The target is a PH domain-containing protein from Collinsella: MDLTRIDNNTLLFQDKGSGRFKDVKVYPNRIEVLKKGTFGGKHTEIVYLKDITGINRIKGCDVFLRNRLLTACVFSLSSRAKAQEFVNALNMVM

The starting binder is a nanobody: EVQLVESGGGLVQPGRSLTLSCAASGFTVSDSAMGWYRQAPGKQRELVAAINRNYTLYADSVKGRFTISRDNAKNSIYLQMNSLRPEDTALYYCARIVVDPGYNAYHVWGQGTQVTVSS

Co-folded model of the target and the binder:
């Protein structure tokens, strides 16, 4: 019996976020965030873990990631504890 | 051949404890990301706890009650489940989490062991 399956959608972490971040989810291959834009409206952004080269630091509730596309990524979690759990989830699958 | 064999499930009363075991073969557990997942009837499979070389991760619903651990000599992982509740009733799966260098992630699944918490 073949027990190996592609599973990109099993949720590893979720948090309501803070500031413009209204939902932060980690899946095995990506981060999905729901963000509030400057003029209202919410949109989903996807950051694939393949494109992340490292975790720079946690500062307060914010997690700073480095990506290979030369764009820094910042994620605002609802608490320091949730920021640490977000990092733990990333380190589980990176 | 990669295999994962879960054991330790059963019928228990609320408030009691169970320990689930997962014996792995065909790969080294200490070098892998491993997890316990559960699926209740009519629901999607969800992560309960995960462990790799340096990190652990728990679902919010089980924090403080469940503990994942690893025994490298036995090439096994465990889930200690304390203070069990009816909502913990589910088929519990052991899994190896394998991340492809592309855009996909893979899991290798065991067959599962049933936990039933009956009020």

The site combines the target's N-terminal stretch, M1 to Q14, its C-terminal helix, which carries N88 and M92, and a patch around its P28, N29 and K50. The nanobody's CDR1 and CDR2 face the helix, while CDR3 follows the N-terminal stretch and reaches the patch.

Numbering is sequential along each chain, not an antibody scheme, and residues below are the binder's unless assigned to the target. All structures and binding outcomes here are computed, not measured. Each candidate is compared with its parent, the best design so far.

We begin with A33->S/Y55->I/G102->Y. A33 rests on target M92, Y55 lies against target N88 and hydrogen-bonds to target N91, and G102 grazes target K50. The variant is predicted to bind about as strongly as the parent, which we keep. S33 bonds to the backbone of target M92, I55 reaches that methionine but loses the tyrosine's hydrogen bond, and Y102 finds no lasting partner. Gains and losses may cancel.

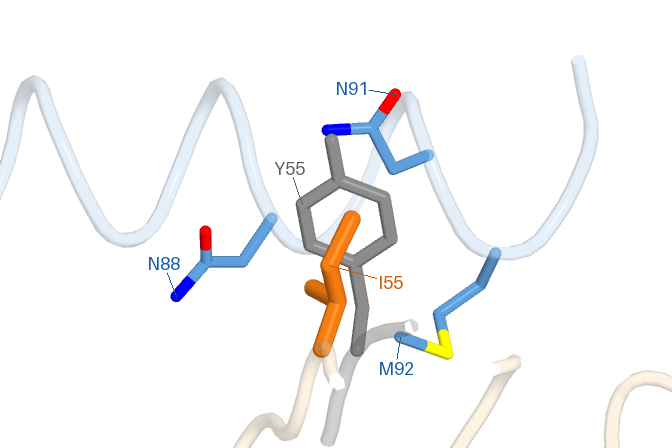
Y55->I beside target N88, N91 and M92, with the old side chain gray, the new one orange and target residues blue. Throughout, dashed lines are the polar contacts of just the one model drawn; only those that persist from model to model count as bonds in the text.

In A50->M/G102->P/Y103->W, A50 starts against target M92 and G102 near target K50, while Y103 touches target Y48 and K50 and bonds through its backbone to target N29. Predicted affinity falls sharply. No reliable pose emerges, so crowding at the helix and a stiffened CDR3 are only possibilities.

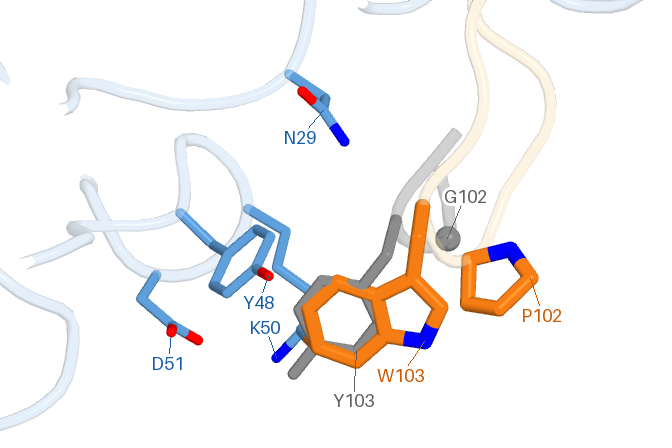
Y103->W and G102->P with target N29, Y48, K50 and D51.

Next is N104->L/A105->W. N104 touches target I6 and hydrogen-bonds to target N8; A105 sits on target P28, its backbone bonded to target D7 and N8. The pair is a large loss for modelled binding. The new contacts are uncertain, but leucine cannot replace an amide's hydrogen bond, and tryptophan may not fit where the backbones meet.

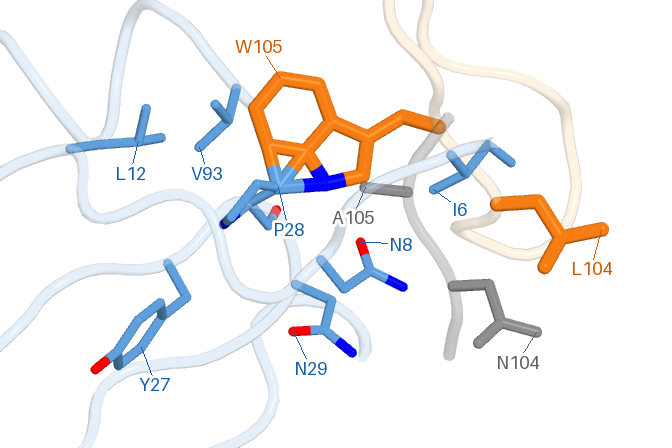
A105->W and N104->L near target I6, N8, P28 and N29.

N52->H/P101->V/A105->Y changes the same alanine, along with P101, which skims target K50, and N52, which touches target M92 and bonds to the backbone of target N91. In the model, this variant seems to bind far less strongly than the parent. It cannot be placed with confidence; either new ring might crowd a close contact.

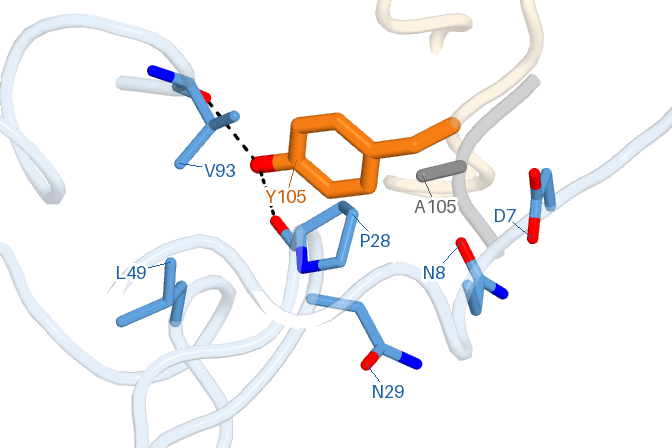
A105->Y among target D7, N8, P28 and N29.

Before I51->L/Y106->S, I51 hardly reaches target M92 and Y106 leans on target I6. With these mutations, affinity is expected to drop steeply. No dependable structure results. Serine may give up useful packing, or leucine may disturb the support beneath CDR2.

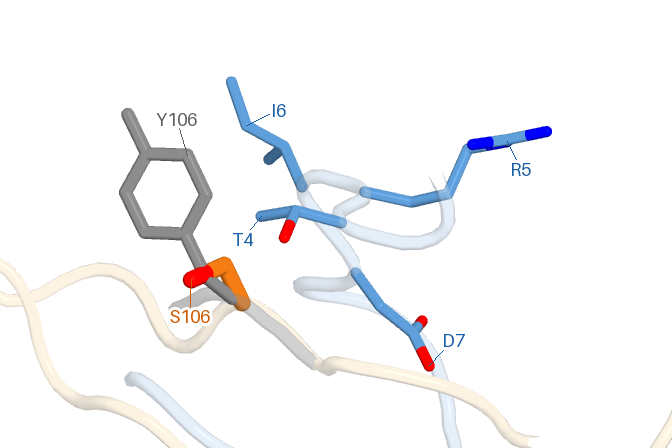
Y106->S laid onto the parent's pose, beside target T4, R5, I6 and D7.

A50->W/Y55->T alters the alanine against target M92 and the tyrosine against target N88 and N91. This is a heavy predicted loss. The binding geometry is unresolved, though tryptophan, like methionine earlier, may be too large for position 50, and threonine lacks tyrosine's reach.

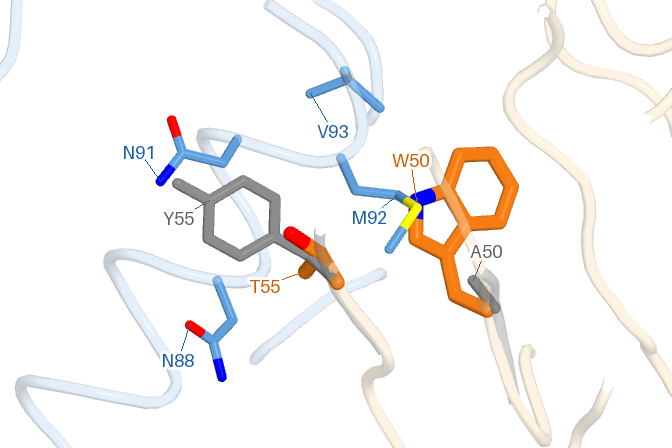
Y55->T and A50->W overlaid on the parent's pose, with target N88, N91, M92 and V93.

P101->D/Y103->G replaces the proline bordering target K50 and the ring lying on target Y48 and K50. The variant is computed to bind less strongly than the parent. Its pose is uncertain, but removing a proline and adding a glycine could loosen the loop just as it loses aromatic packing.

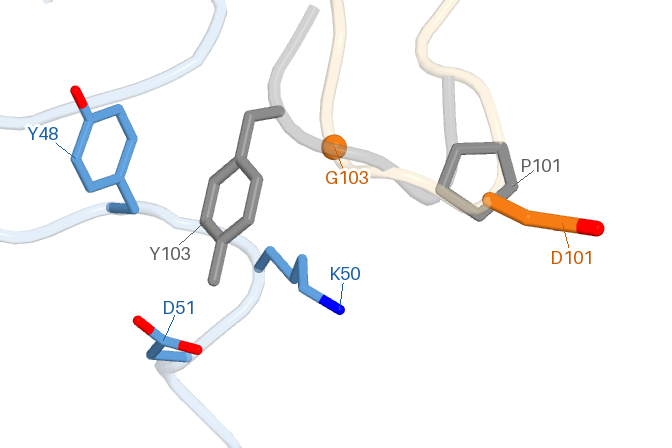
Y103->G and P101->D placed on the parent's pose, near target Y48, K50 and D51.

Now consider A33->I/H107->S. A33 contacts target M92; H107 rests on target D7 and pairs backbones with target R5. Affinity is expected to rise greatly, and this candidate becomes the parent. I33 offers the methionine more nonpolar surface, S107 adds a hydrogen bond to target D7, and N52 gains one to the backbone of target M92. Either mutation, or both, could be responsible.

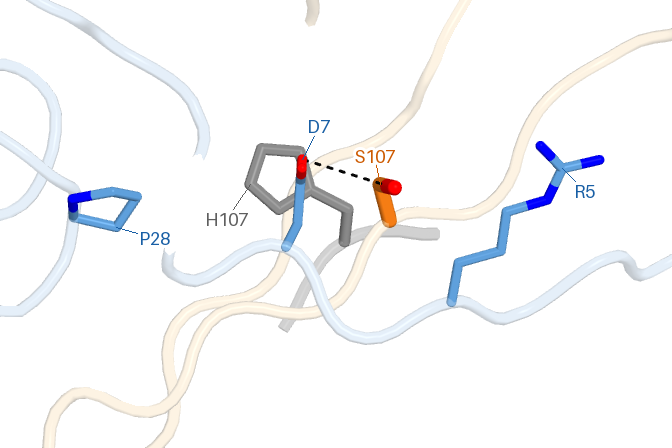
H107->S with target R5, D7 and P28.

T56->I changes a residue in only glancing contact with target N88 and M92. It is binding-neutral in the prediction and is not carried forward. Isoleucine stays equally peripheral, which probably explains why losing the hydroxyl matters little.

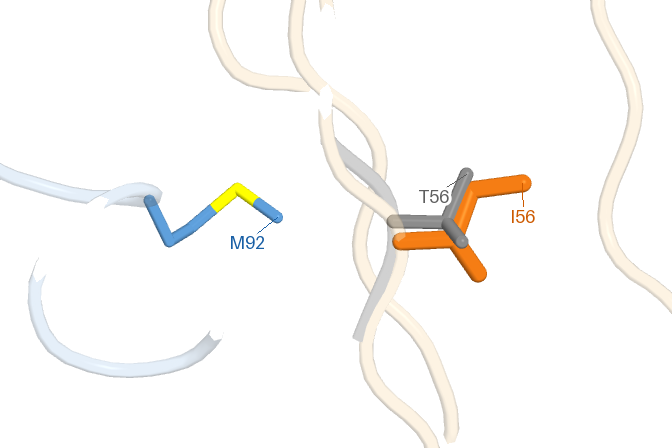
T56->I beside target M92.

In I33->L/G102->D/A105->V, I33 starts on target M92, G102 has no stable partner, and A105 meets target D7, N8 and P28. The modelled variant seems to bind far more weakly than the parent. Yet L33 still touches the methionine, D102 stays free, and V105 keeps the backbone bonds while adding packing. The contacts do not explain the loss, though a branched residue at 105 might strain the backbone pairing.

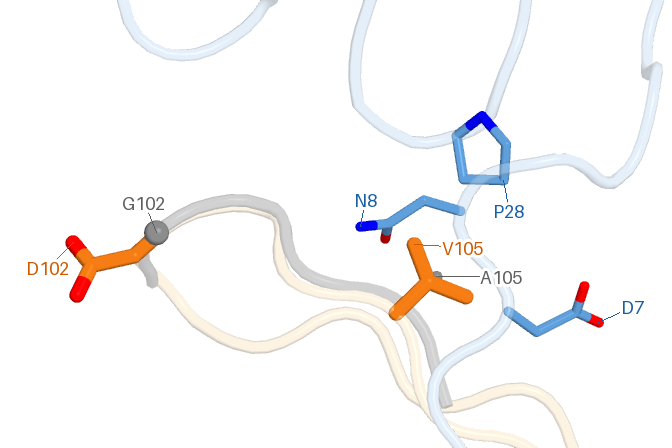
A105->V and G102->D, shown with target D7, N8 and P28.

I51->Y/Y103->S changes a residue at the fringe of target M92 and a ring that now spans target N29, L49, K50 and M94. Computed affinity decreases greatly. Y51 remains marginal, S103 only brushes target N8 and N29, and N52 and Y55 lose their bonds to target N91, although R53 gains one. Lost ring packing and a shifted CDR2 may both contribute.

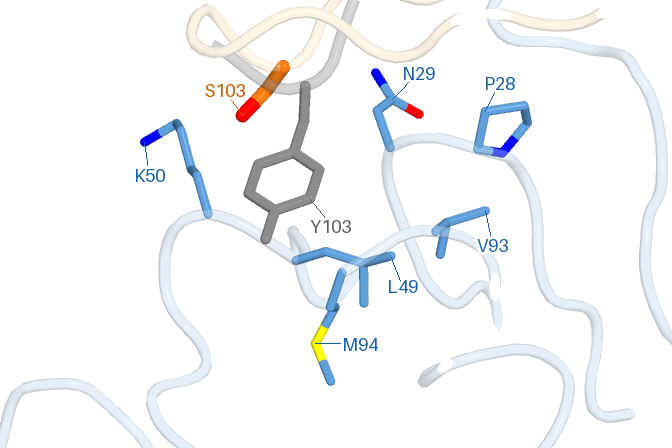
Y103->S near target N29, L49, K50 and M94.

L57->I rearranges a side chain touching target L12 and A89. It is a predicted gain and gives us a new parent. I57 retains those contacts and adds target N88 and M92. Branching closer to the backbone apparently fits this face of the helix better, and here the credit belongs to one mutation.

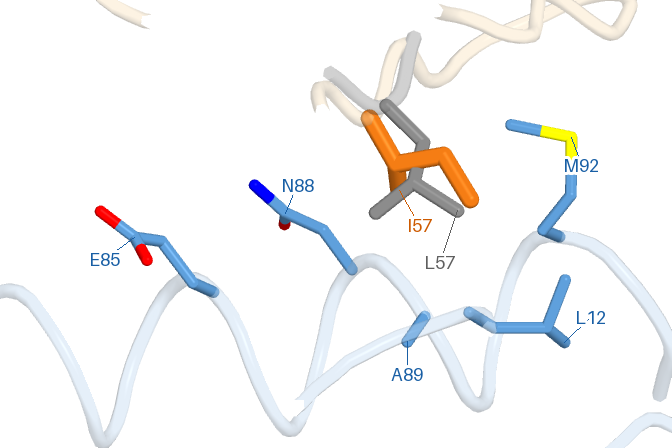
L57->I among target L12, N88, A89 and M92.

I33->V/Y55->F/Y103->G involves I33 on target M92, Y55 on target N88 and N91, and Y103 on the patch around target K50. The variant is expected to bind less strongly than the parent. V33 keeps its contact, F55 touches target N91 without a hydrogen bond, and G103 scarcely meets the target. The missing ring at 103 is a plausible cause, but it is not isolated.

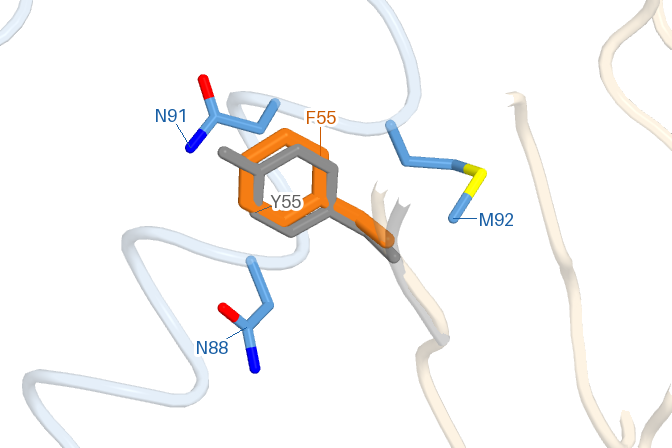
Y55->F with target N88, N91 and M92.

Y103->Q/Y106->Q/S107->Y replaces the same Y103, the tyrosine along target T4, R5 and I6, and the serine backbone-bonded to target R5. Affinity is predicted to decrease. Q103 makes only a backbone bond to target N29, and Q106 touches only target T4. Y107 adds packing against target D7 and T10, perhaps too little to repay the lost rings.

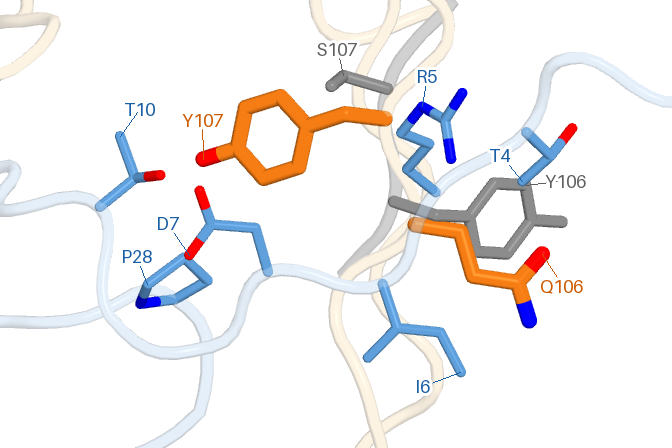
S107->Y and Y106->Q along target T4, R5, I6, D7 and T10.

In V98->I/G102->D/S107->H, neither V98 nor G102 has a consistent contact, while S107 pairs with the backbone of target R5. The combination is a computed gain and becomes the parent. I98 grazes target L3, D102 remains unengaged, and H107 lies on target D7 without that backbone bond. Elsewhere N104 meets target I6, V108 meets target M1, and R45 no longer sits near the like-charged target R5, so the benefit may be indirect.

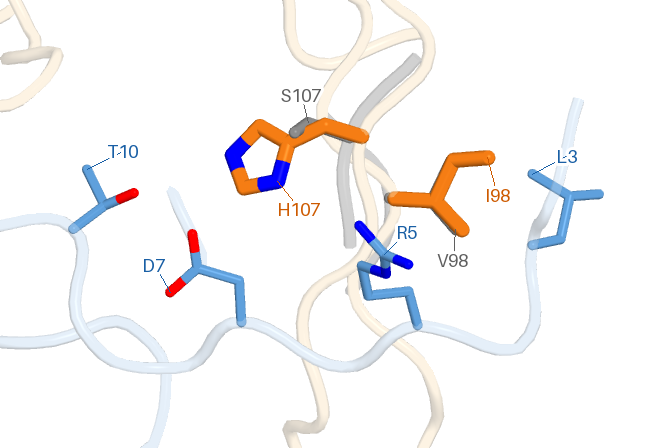
S107->H and V98->I with target L3, R5, D7 and T10.

Take N52->F/A105->N/V108->F. N52 bonds to the backbone of target N91 and M92, A105 to target D7 and N8, and V108 touches target M1. The variant is predicted to bind far less strongly than the parent. No trustworthy pose is found, but phenylalanine cannot supply N52's side-chain bonds, and position 105 again grows larger.

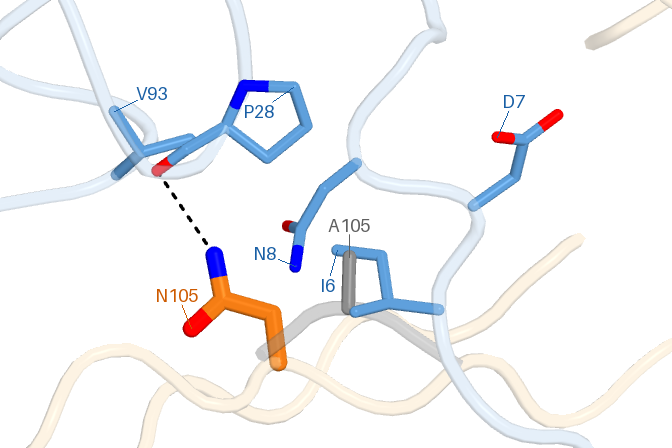
A105->N near target I6, D7, N8 and P28.

N104->G removes the side chain that touches target I6 and hydrogen-bonds to target N8. Without it, modelled affinity declines. G104 makes only faint contact, and Y103 shifts from target N29 and L49 toward target L3 and I6. The asparagine probably both grips the target and helps position the loop.

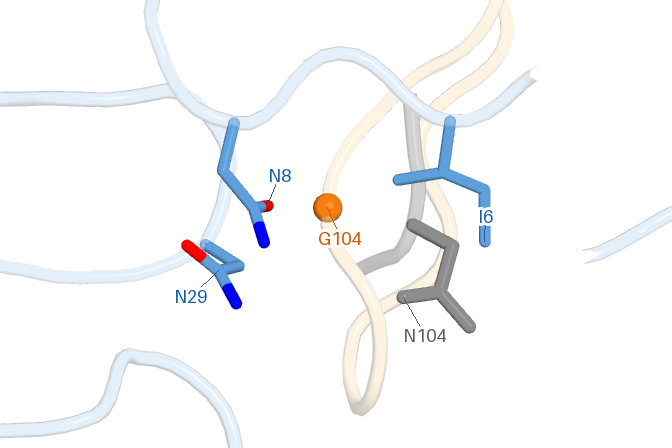
N104->G beside target I6, N8 and N29.

The best design overall carries A33->I/L57->I/V98->I/G102->D, with histidine restored at 107, and is predicted to bind far better than the start: EVQLVESGGGLVQPGRSLTLSCAASGFTVSDSIMGWYRQAPGKQRELVAAINRNYTIYADSVKGRFTISRDNAKNSIYLQMNSLRPEDTALYYCARIIVDPDYNAYHVWGQGTQVTVSS

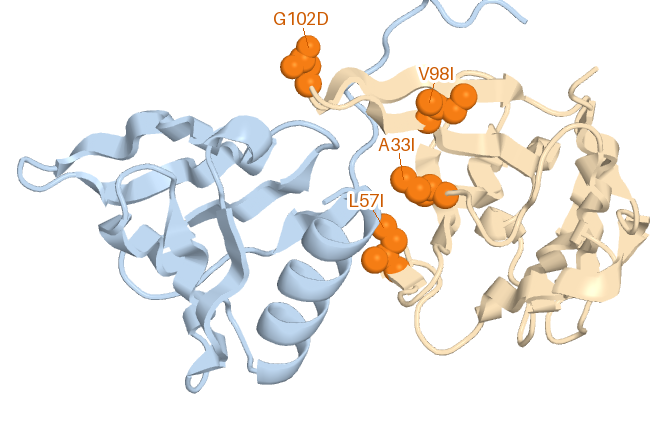
The final complex, target pale blue and binder pale orange, with side chains that differ from the start as orange spheres.

At the target's helix, the predictions favor closely fitted nonpolar contact around its M92: isoleucine at binder position 57, probably isoleucine at 33, and a small alanine at 50. N52 and Y55 supply neighboring hydrogen bonds, although Y55 is replaced in one candidate at no net predicted cost.

In CDR3, they favor tyrosine at 103 for the patch around target K50, asparagine at 104 for target N8, alanine at 105 where the backbones pair, and tyrosine at 106 along target L3 to I6. Position 107 accommodates serine or histidine.

They argue against enlarging 50 or 105, putting a ring at 52, removing the rings at 103 and 106, and cutting N104 back to glycine. Only that last warning rests on a single mutation; the others are inferred from mutations made together.